Engineer: The target is a UDP-glucose--lipooligosaccharide glucosyltransferase from Vibrionaceae, possibly one domain of it: MTPGELGCFASHYLLWEKCVQIDEPIVVIEDDAQLEPWFDDSFDDLAAFTPYGYLRLFVNGRYRPFTVIDKSQRHKVVHYHRGPGATRAYFITPSAASKFIASAHEWILAVDDYMDQFWNNNVPCRGLMPGVVKNETDFVSSVGKGEKVSKINRLTREIYNFRCALSRKWYLFRHPPSKG

The starting binder is a nanobody, numbered sequentially along its chain: EVQLVESGGGLVQPGGSLRLSCAASGFTSKYYQIAWFRQAPGKEREGVSGILTGSSNKYYADSVKGRFTISSDNAKNTVYLQMNSLRPEDTAVYYCARTDFVVVLMLLESAFDYWGKGTLVTVSS

Predicted starting complex, target first:
């Protein structure tokens, strides 16, 4: 994990601790986020989201399978079967924040990858569709080229990804997506 | 060093108006919640009004709804509280407070990490 990723993890961790300390739900919005025009209209509904624990407030361009677990006039509440990544903005309750804190013993993963690992941290990955924060595509693939990846490093990564997929599917089998 | 400075307090007759200002400096967050709290003599500090900077989301306590208006000027890092139709029960020290996240329910004193020193508002004949 890079120094920047460590600093980002620390920032979110401190907010989870604050959420628990004040014993009230909070919304976290990263500085690079831009609000959708309907943000204010949707804001009045945020208190009603307490039963969902942790709720992503934006939809990135990556498709992930999900189950719709609730609807309002403007939004669907979805339960993701696989986390779509990024932590640009979210709603979180003290109970969900406590679970994130309890499982964050070793800061090995970037914080958005950690928050997606519901099979490890026991916080369901849920979100709004449409979101209330824009999905900005700041980087268009410009990186990730030029570094040679050994066949061993690729194999290790693929084994890890496969083990994660098995753990995820097993967890979902034992804990089917549902309301609450 | 982060700092919040209130101004605009003073003595005013019932029915009058005042505008309080909360100037912020040293903060780096784009999104934050600013709130006004007040404490009358012998009473607990209570939330009056709050705003999420960068949006139109605003909160007002029932006792001030319709009489007080909160607004922000993000270019000046300043939040204003326009207080109209003032009553003797509005007499209090008014505090500006800030947090770098959004509290979903009511203005809880414990949720705000940064506080100004306060400005006195006296409503009296």
């Amino acid at each position: 994990m890079t120094p920047g990723e460590l600093g980002c993890f620390a920032s979110h961790y401190l907010l989870w601790e604050k959420c628990v300390q004040i014993d009230e739900p909070i919304v976290v919005i990263e500085d690079d986020a831009q609000l959708e025009p309907w943000f204010d209209d949707s804001f009045d509904d945020l208190a009603a989201f307490t039963p969902y624990g942790y709720l992503r407030l934006f939809v990135n361009g990556r498709y992930r399978p999900f189950t719709v677990i609730d609807k309002s006039q403007r939004h669907k509440v979805v339960h993701y079967h696989r986390g779509p990544g990024a932590t640009r903005a979210y709603f979180i309750t003290p109970s969900a924040a406590s679970k994130f804190i309890a499982s964050a013993h070793e800061w090995i993963l970037a914080v958005d990858d950690y928050m997606d690992q519901f099979w490890n941290n026991n916080v369901p990955c849920r979100g709004l569709m449409p979101g209330v924060v824009k999905n900005e595509t700041d980087f268009v693939s410009s990186v990730g080229k030029g570094e040679k990846v050994s066949k061993i490093n690729r194999l290790t990564r693929e084994i890890y990804n496969f083990r994660c997929a098995l753990s995820r599917k097993w967890y979902l089998f034992r804990h089917p997506p549902s309301k609450g | 060093e982060v700092q919040l400075v209130e101004s605009g307090g003073g003595l005013v007759q019932p029915g009058g108006s005042l505008r309080l200002s909360c100037a912020a400096s040293g903060f780096t967050s784009k999104y934050y919640q600013i709130a006004w709290f007040r404490q009358a003599p012998g009473k607990e500090r209570e939330g009056v009004s709050g705003i999420l900077t960068g949006s139109s989301n605003k909160y007002y306590a029932d006792s001030v709804k319709g009489r007080f208006t909160i607004s922000s000027d993000n270019a000046k890092n300043t939040v204003y509280l326009q207080m109209n139709s003032l009553r003797p029960e509005d007499t209090a020290v008014y505090y500006c407070a800030r947090t770098d996240f959004v509290v979903v329910l009511m203005l809880l004193e414990s949720a705000f990490d940064y506080w100004g020193k306060g400005t006195l508002v006296t409503v009296s004949s």

Where does it sit?

Analyst: Every structure and outcome here is a computed view of the interface, with no lab measurement behind it. The site combines the target's strand around Ile26, Val27 and Ile29 with nearby helices and loops. The binder's CDR1 meets the target's loop from Asp31 to Leu35, and CDR2 meets the helix carrying Phe39, Asp40 and Phe43. CDR3 pairs with the strand and reaches the target's Lys18, Ile22 and Glu24.

Engineer: What is your best estimate for L108I in CDR3: does it strengthen, weaken or preserve binding?

Analyst: It preserves binding, by this estimate. Leu108 lies against the target's Glu24, and isoleucine keeps that contact while adding Ile22. Elsewhere, binder Tyr31 reaches the target's Asp31, but binder Ser56 loses a hydrogen bond to Asp40. Exchanging similar hydrophobic side chains seems to matter little, and the starting design remains the running best.

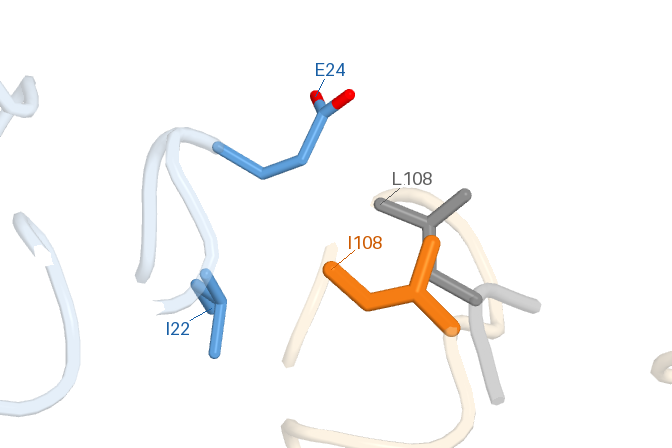
L108I beside the target's Ile22 and Glu24, with the old side chain gray, the new one orange and target residues blue. Here and below, any dashes link polar atoms that lie close in one sampled model; some don't hold up in repeat predictions, and the text doesn't count them.

Engineer: Is S56Y/D113I deleterious to binding?

Analyst: Yes, it is predicted to be deleterious. In CDR2, Tyr56 keeps the backbone hydrogen bond to the target's Asp40 but trades serine's side-chain bond for packing. In CDR3, Asp113 forms a salt bridge with the target's Lys18, which isoleucine only grazes. Either polar loss could be responsible.

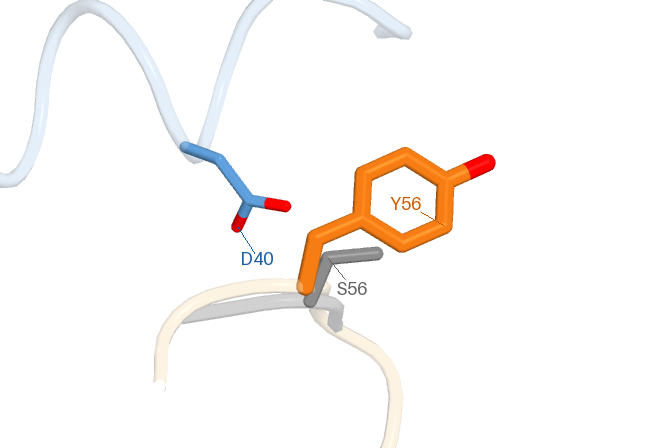
S56Y next to the target's Asp40.

Engineer: Is the A111Y variant worse at binding than the running best?

Analyst: Yes, it is predicted to be far worse. Ala111 in CDR3 rests against the target's Ile22, and with tyrosine there the complex has no reliable placement. That leaves no new contacts to read, though a large ring plausibly lacks room.

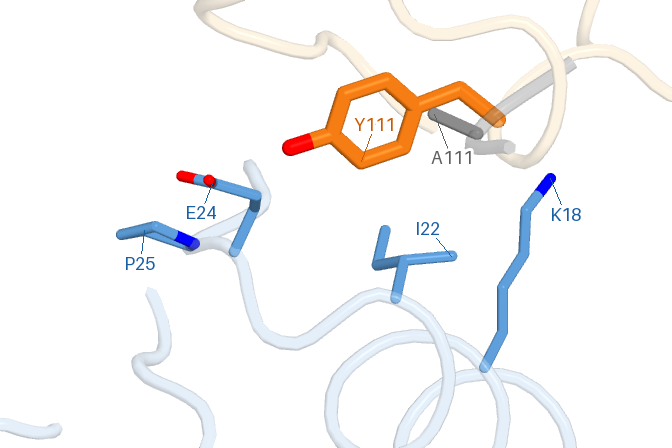
A111Y with the target's Lys18, Ile22, Glu24 and Pro25.

Engineer: Characterise the binding outcome of F101G/V104Y.

Analyst: Predicted binding is impaired. In CDR3, Phe101 covers the target's Leu15, Lys18 and Ile26, whereas glycine makes a backbone hydrogen bond with Ile29. Val104 bonds to the target's Pro25 backbone and nestles among Pro25, Ile26, Ala47 and Phe91. Tyrosine loses that bond and meets only Ile22 and Ile26. This variant cannot separate the two effects.

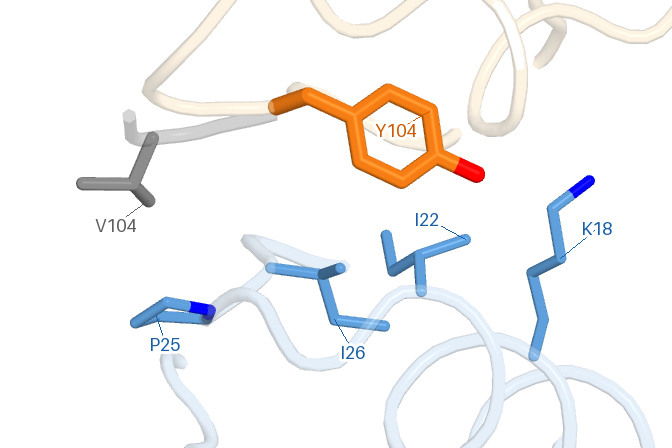
V104Y near the target's Lys18, Ile22, Pro25 and Ile26, with the old binder overlaid on the new pose.

Engineer: Does the V103I/L108N variant hold the target more tightly?

Analyst: Seemingly not; its modelled grip stays similar. Val103 in CDR3 only brushes the target's Ile22 and Pro25, while isoleucine pairs with the Val27 backbone and contacts Val27, Ile29 and Phe43. Asn108 gives up the target's Glu24 for a hydrogen bond to the Ile22 backbone. The new contacts bring no clear net gain, so the starting design stays.

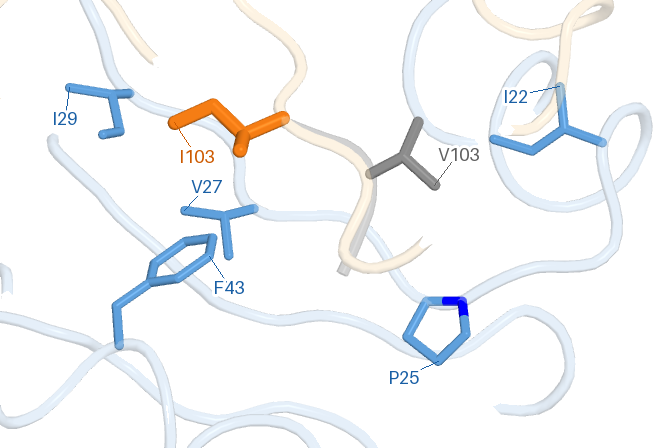
V103I among the target's Ile22, Pro25, Val27, Ile29 and Phe43.

Engineer: Would you expect S55K/V104Y to strengthen, weaken or preserve binding?

Analyst: It weakens binding, by this estimate. In CDR2, Lys55 keeps serine's contact with the target's Phe39, adds Leu35 and replaces the Asp40 hydrogen bond with a salt bridge. However, binder Ser56 loses its backbone bond to Asp40, and Tyr104 retains only Ile26 of valine's partners. V104Y is the common suspect in two setbacks, though it is never tested alone.

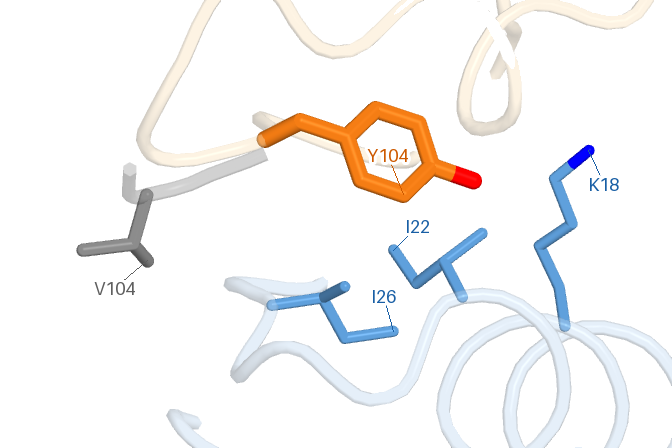
V104Y near the target's Lys18, Ile22 and Ile26, with the old binder overlaid on the new pose.

Engineer: Is F101G alone deleterious?

Analyst: No, it is predicted to be advantageous, and it becomes the running best. Glycine gives up the ring's packing and hardly reaches the target's Leu15, and binder Ser56 loses a hydrogen bond to Asp40. In return, binder Asn57 bonds to the target's Asp44, Val102 meets Lys18, and Val103 lies against Val27.

CDR3 appears to slide. Val103 now makes the backbone bond to the target's Val27 that Val102 made, and binder Leu105 moves from Glu24 to Phe43, Leu46 and Ala47. Glycine's small size and flexibility may allow this fit. The result also points to V104Y as the burden in their earlier pairing.

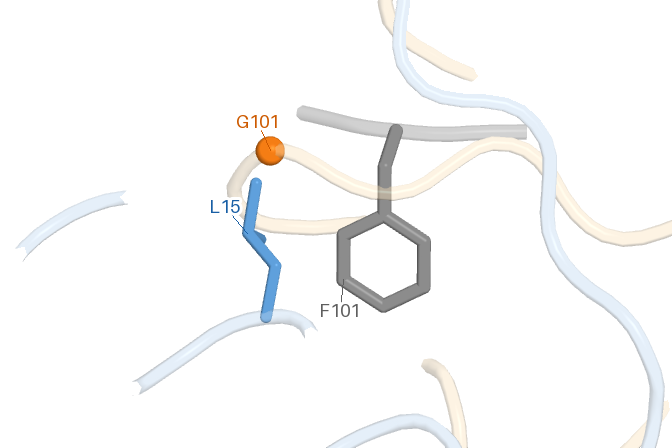
F101G near the target's Leu15, with the old binder overlaid on the new pose.

Engineer: Is the V103I/A111L variant worse than the new running best?

Analyst: Yes, far worse in the prediction. Ile103 keeps valine's contacts and adds the target's Ile29 and Phe39. Leu111 keeps Ile22 and adds packing and a backbone bond to Lys18, while binder Asn57 loses its bond to Asp44. These mostly richer contacts don't explain the drop. Given A111Y, I suspect the bulk at 111.

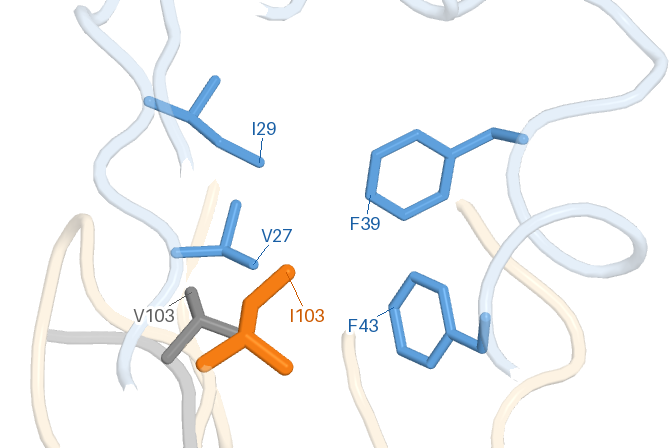
V103I among the target's Val27, Ile29, Phe39 and Phe43.

Engineer: How would you characterise binding with L105P/A111V?

Analyst: It is impaired in the model. Leu105 fills the target's hydrophobic patch of Phe43, Leu46 and Ala47, but proline only skims Phe43 and restricts the backbone. Val111 keeps the target's Ile22 and adds a backbone bond to Lys18. Binder Ser56 and Thr99 gain hydrogen bonds, but the contacts that arrived with F101G disappear. Vacating the patch is a plausible cause, though Val111 may contribute.

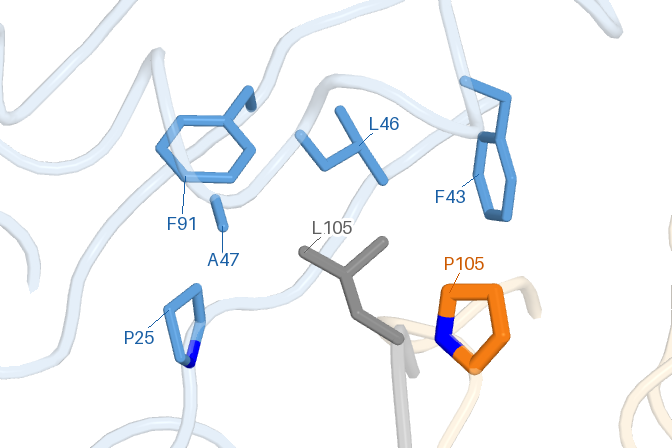
L105P facing the target's Pro25, Phe43, Leu46, Ala47 and Phe91.

Engineer: Does S29D/V103K tighten the hold on the target?

Analyst: Seemingly not; its predicted grip loosens greatly. Binder Ser29 in CDR1 hardly contacts the target's Asp31, and aspartate brings a like charge close to it. Lys103 keeps the backbone pairing and the target's Phe43, but loses packing against Val27 and puts a charge on a hydrophobic surface. Both mismatches could hurt.

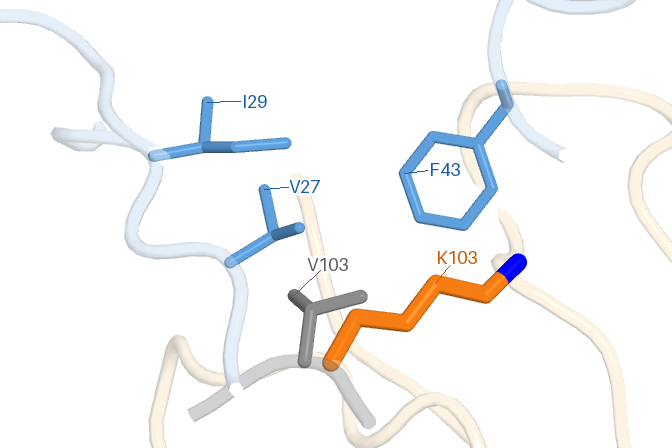
V103K beside the target's Val27, Ile29 and Phe43.

Engineer: By your estimate, does L52V/L108F strengthen, weaken or preserve binding?

Analyst: It weakens binding greatly, by this estimate. Leu52 in CDR2 reaches the target's Phe39, while the shorter valine makes no stable contact. Phe108 meets the target's Glu24 as leucine does, offering nothing to its charge. CDR3 gains some contacts, but those that came with F101G go again. Losing Phe39 may matter, although neither substitution is isolated.

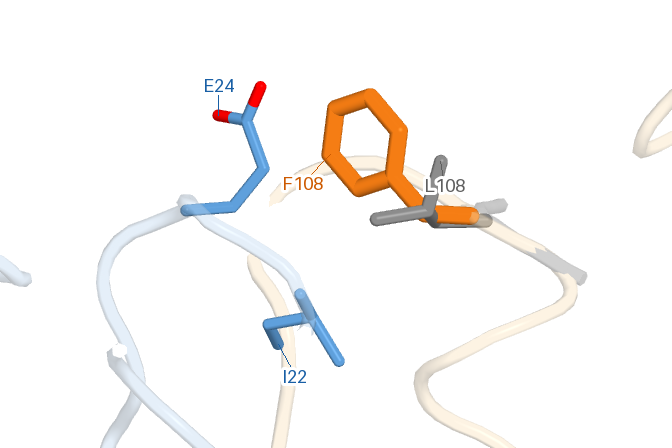
L108F beside the target's Ile22 and Glu24.

Engineer: Is V103H deleterious?

Analyst: Yes, strongly so in the prediction. Histidine keeps the backbone bond to the target's Val27 and the Phe43 contact, but loses packing against Val27. Despite new hydrogen bonds elsewhere, binder Asn57, Val102 and Leu105 lose the target's Asp44, Lys18 and Leu46 respectively. With only one substitution involved, this suggests that position 103 needs an aliphatic side chain as well as backbone pairing.

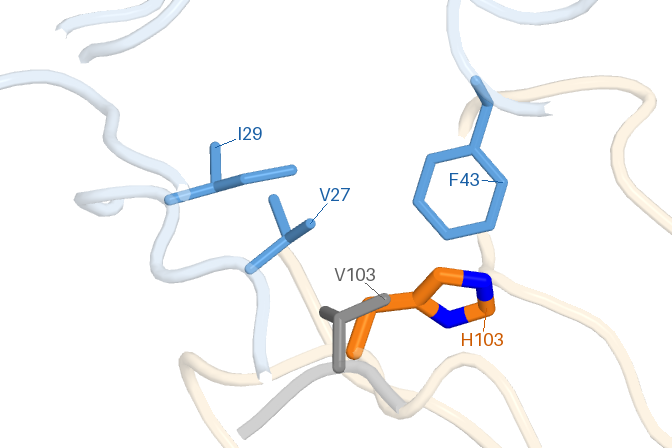
V103H beside the target's Val27, Ile29 and Phe43.

Engineer: Does the Y31F/S56D variant bind worse than the running best?

Analyst: Yes, it is expected to bind worse. In CDR1, Phe31 keeps tyrosine's packing against the target's Ile29, Ala33 and Leu35 and adds Asp31, but has no hydroxyl to bond to the Ala33 backbone. Asp56 keeps its backbone bond to the target's Asp40 while placing a negative charge beside it. CDR3 contacts also shuffle. The lost bond and the repulsion are both credible causes.

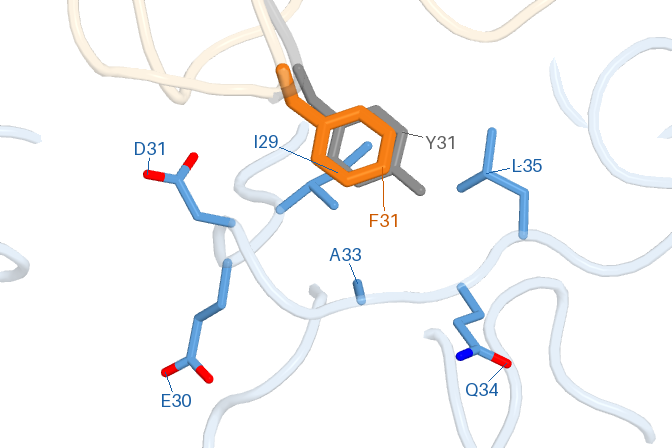
Y31F against the target's stretch from Ile29 to Leu35.

Engineer: Characterise the outcome of Y31M/A111D.

Analyst: Predicted binding is severely impaired, and no trustworthy pose emerges. Methionine removes the binder's ring and hydroxyl that engage the target's Ala33 loop, and aspartate puts a charge where alanine meets the target's Ile22. Either could be disruptive, but there are no new contacts to judge by.

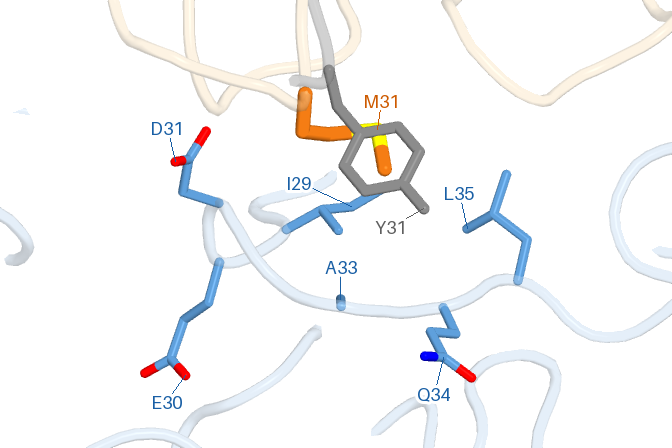
Y31M with the target's stretch from Ile29 to Leu35.

Engineer: Does the V102I/L108R variant hold on more tightly?

Analyst: Seemingly yes, by prediction, and it becomes the running best. Ile102 keeps valine's contacts with the target's Lys18 and Ile26 and extends to Leu15. Arg108 still lies along the target's Glu24 and adds a salt bridge that leucine cannot make. Binder Ala111 loses touch with Ile22. Fuller packing and matched charge may both help, so the credit stays with the pair.

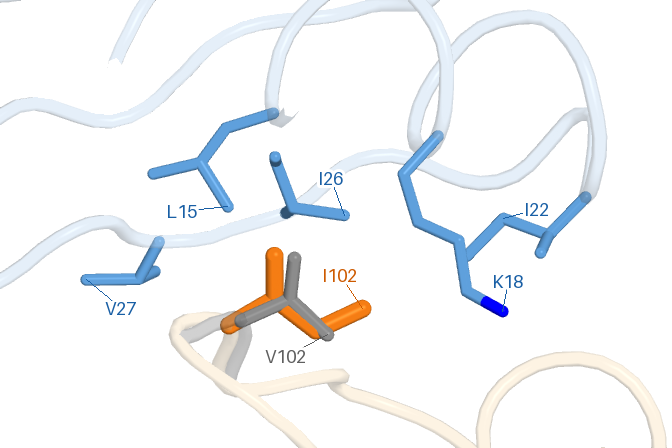
V102I among the target's Leu15, Lys18, Ile22, Ile26 and Val27.

Engineer: What is your estimate for N57Y/V103I: stronger, weaker or preserved binding?

Analyst: Stronger, by this estimate, so it is carried forward. In CDR2, Tyr57 keeps asparagine's hydrogen bonds to the target's Asp40 and Asp44 and its Phe43 contact, and also rests against both aspartates. Ile103 adds the target's Ile29 to valine's contacts. V103I has appeared in neutral, much worse and better variants, so its own contribution is unresolved.

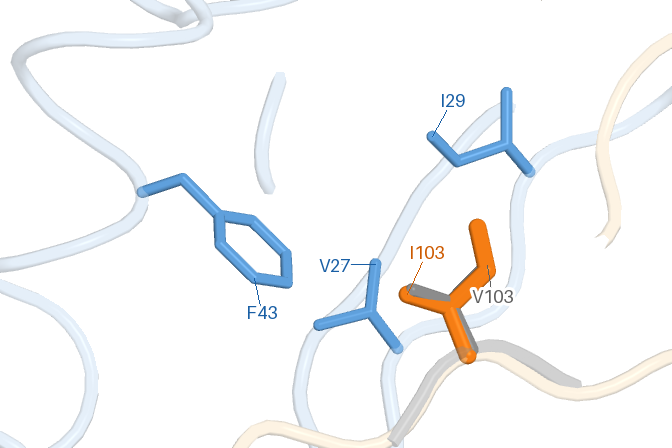
V103I against the target's Val27, Ile29 and Phe43.

Engineer: Which design is best overall?

Analyst: The one carrying N57Y/F101G/V102I/V103I/L108R, which is predicted to bind far better than the start, with a confidently modelled interface: EVQLVESGGGLVQPGGSLRLSCAASGFTSKYYQIAWFRQAPGKEREGVSGILTGSSYKYYADSVKGRFTISSDNAKNTVYLQMNSLRPEDTAVYYCARTDGIIVLMLRESAFDYWGKGTLVTVSS

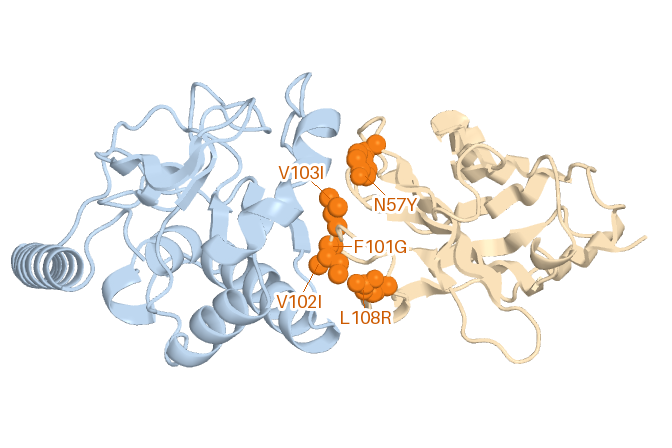
The final complex, with the target pale blue, the binder pale orange and side chains that differ from the start as orange spheres.

Engineer: What does this target want from a binder?

Analyst: The predictions favor a CDR3 with glycine at 101 and aliphatic side chains after it. Ile102 meets the target's Lys18 and Ile26, Ile103 pairs with Val27 and covers Ile29 and Phe43, and Leu105 fills the patch of Phe43, Leu46, Ala47 and Phe91. Around that core they favor complementary charges, with binder Arg108 facing Glu24 and Asp113 facing Lys18.

In the other loops, they favor binder Lys30 and Tyr31 bonding to the target's Ala33 backbone, Leu52 reaching Phe39, serines at 55 and 56 bonding to Asp40, and Tyr57 spanning Asp40 to Asp44.

They argue most directly against histidine at binder position 103 and tyrosine at 111. Less certainly, because the evidence comes from paired substitutions, they disfavor other replacements larger than alanine at 111, lysine at 103, tyrosine at 104, proline at 105, a shorter side chain at 52, losing Tyr31, and acidic side chains beside the target's Asp31 or Asp40.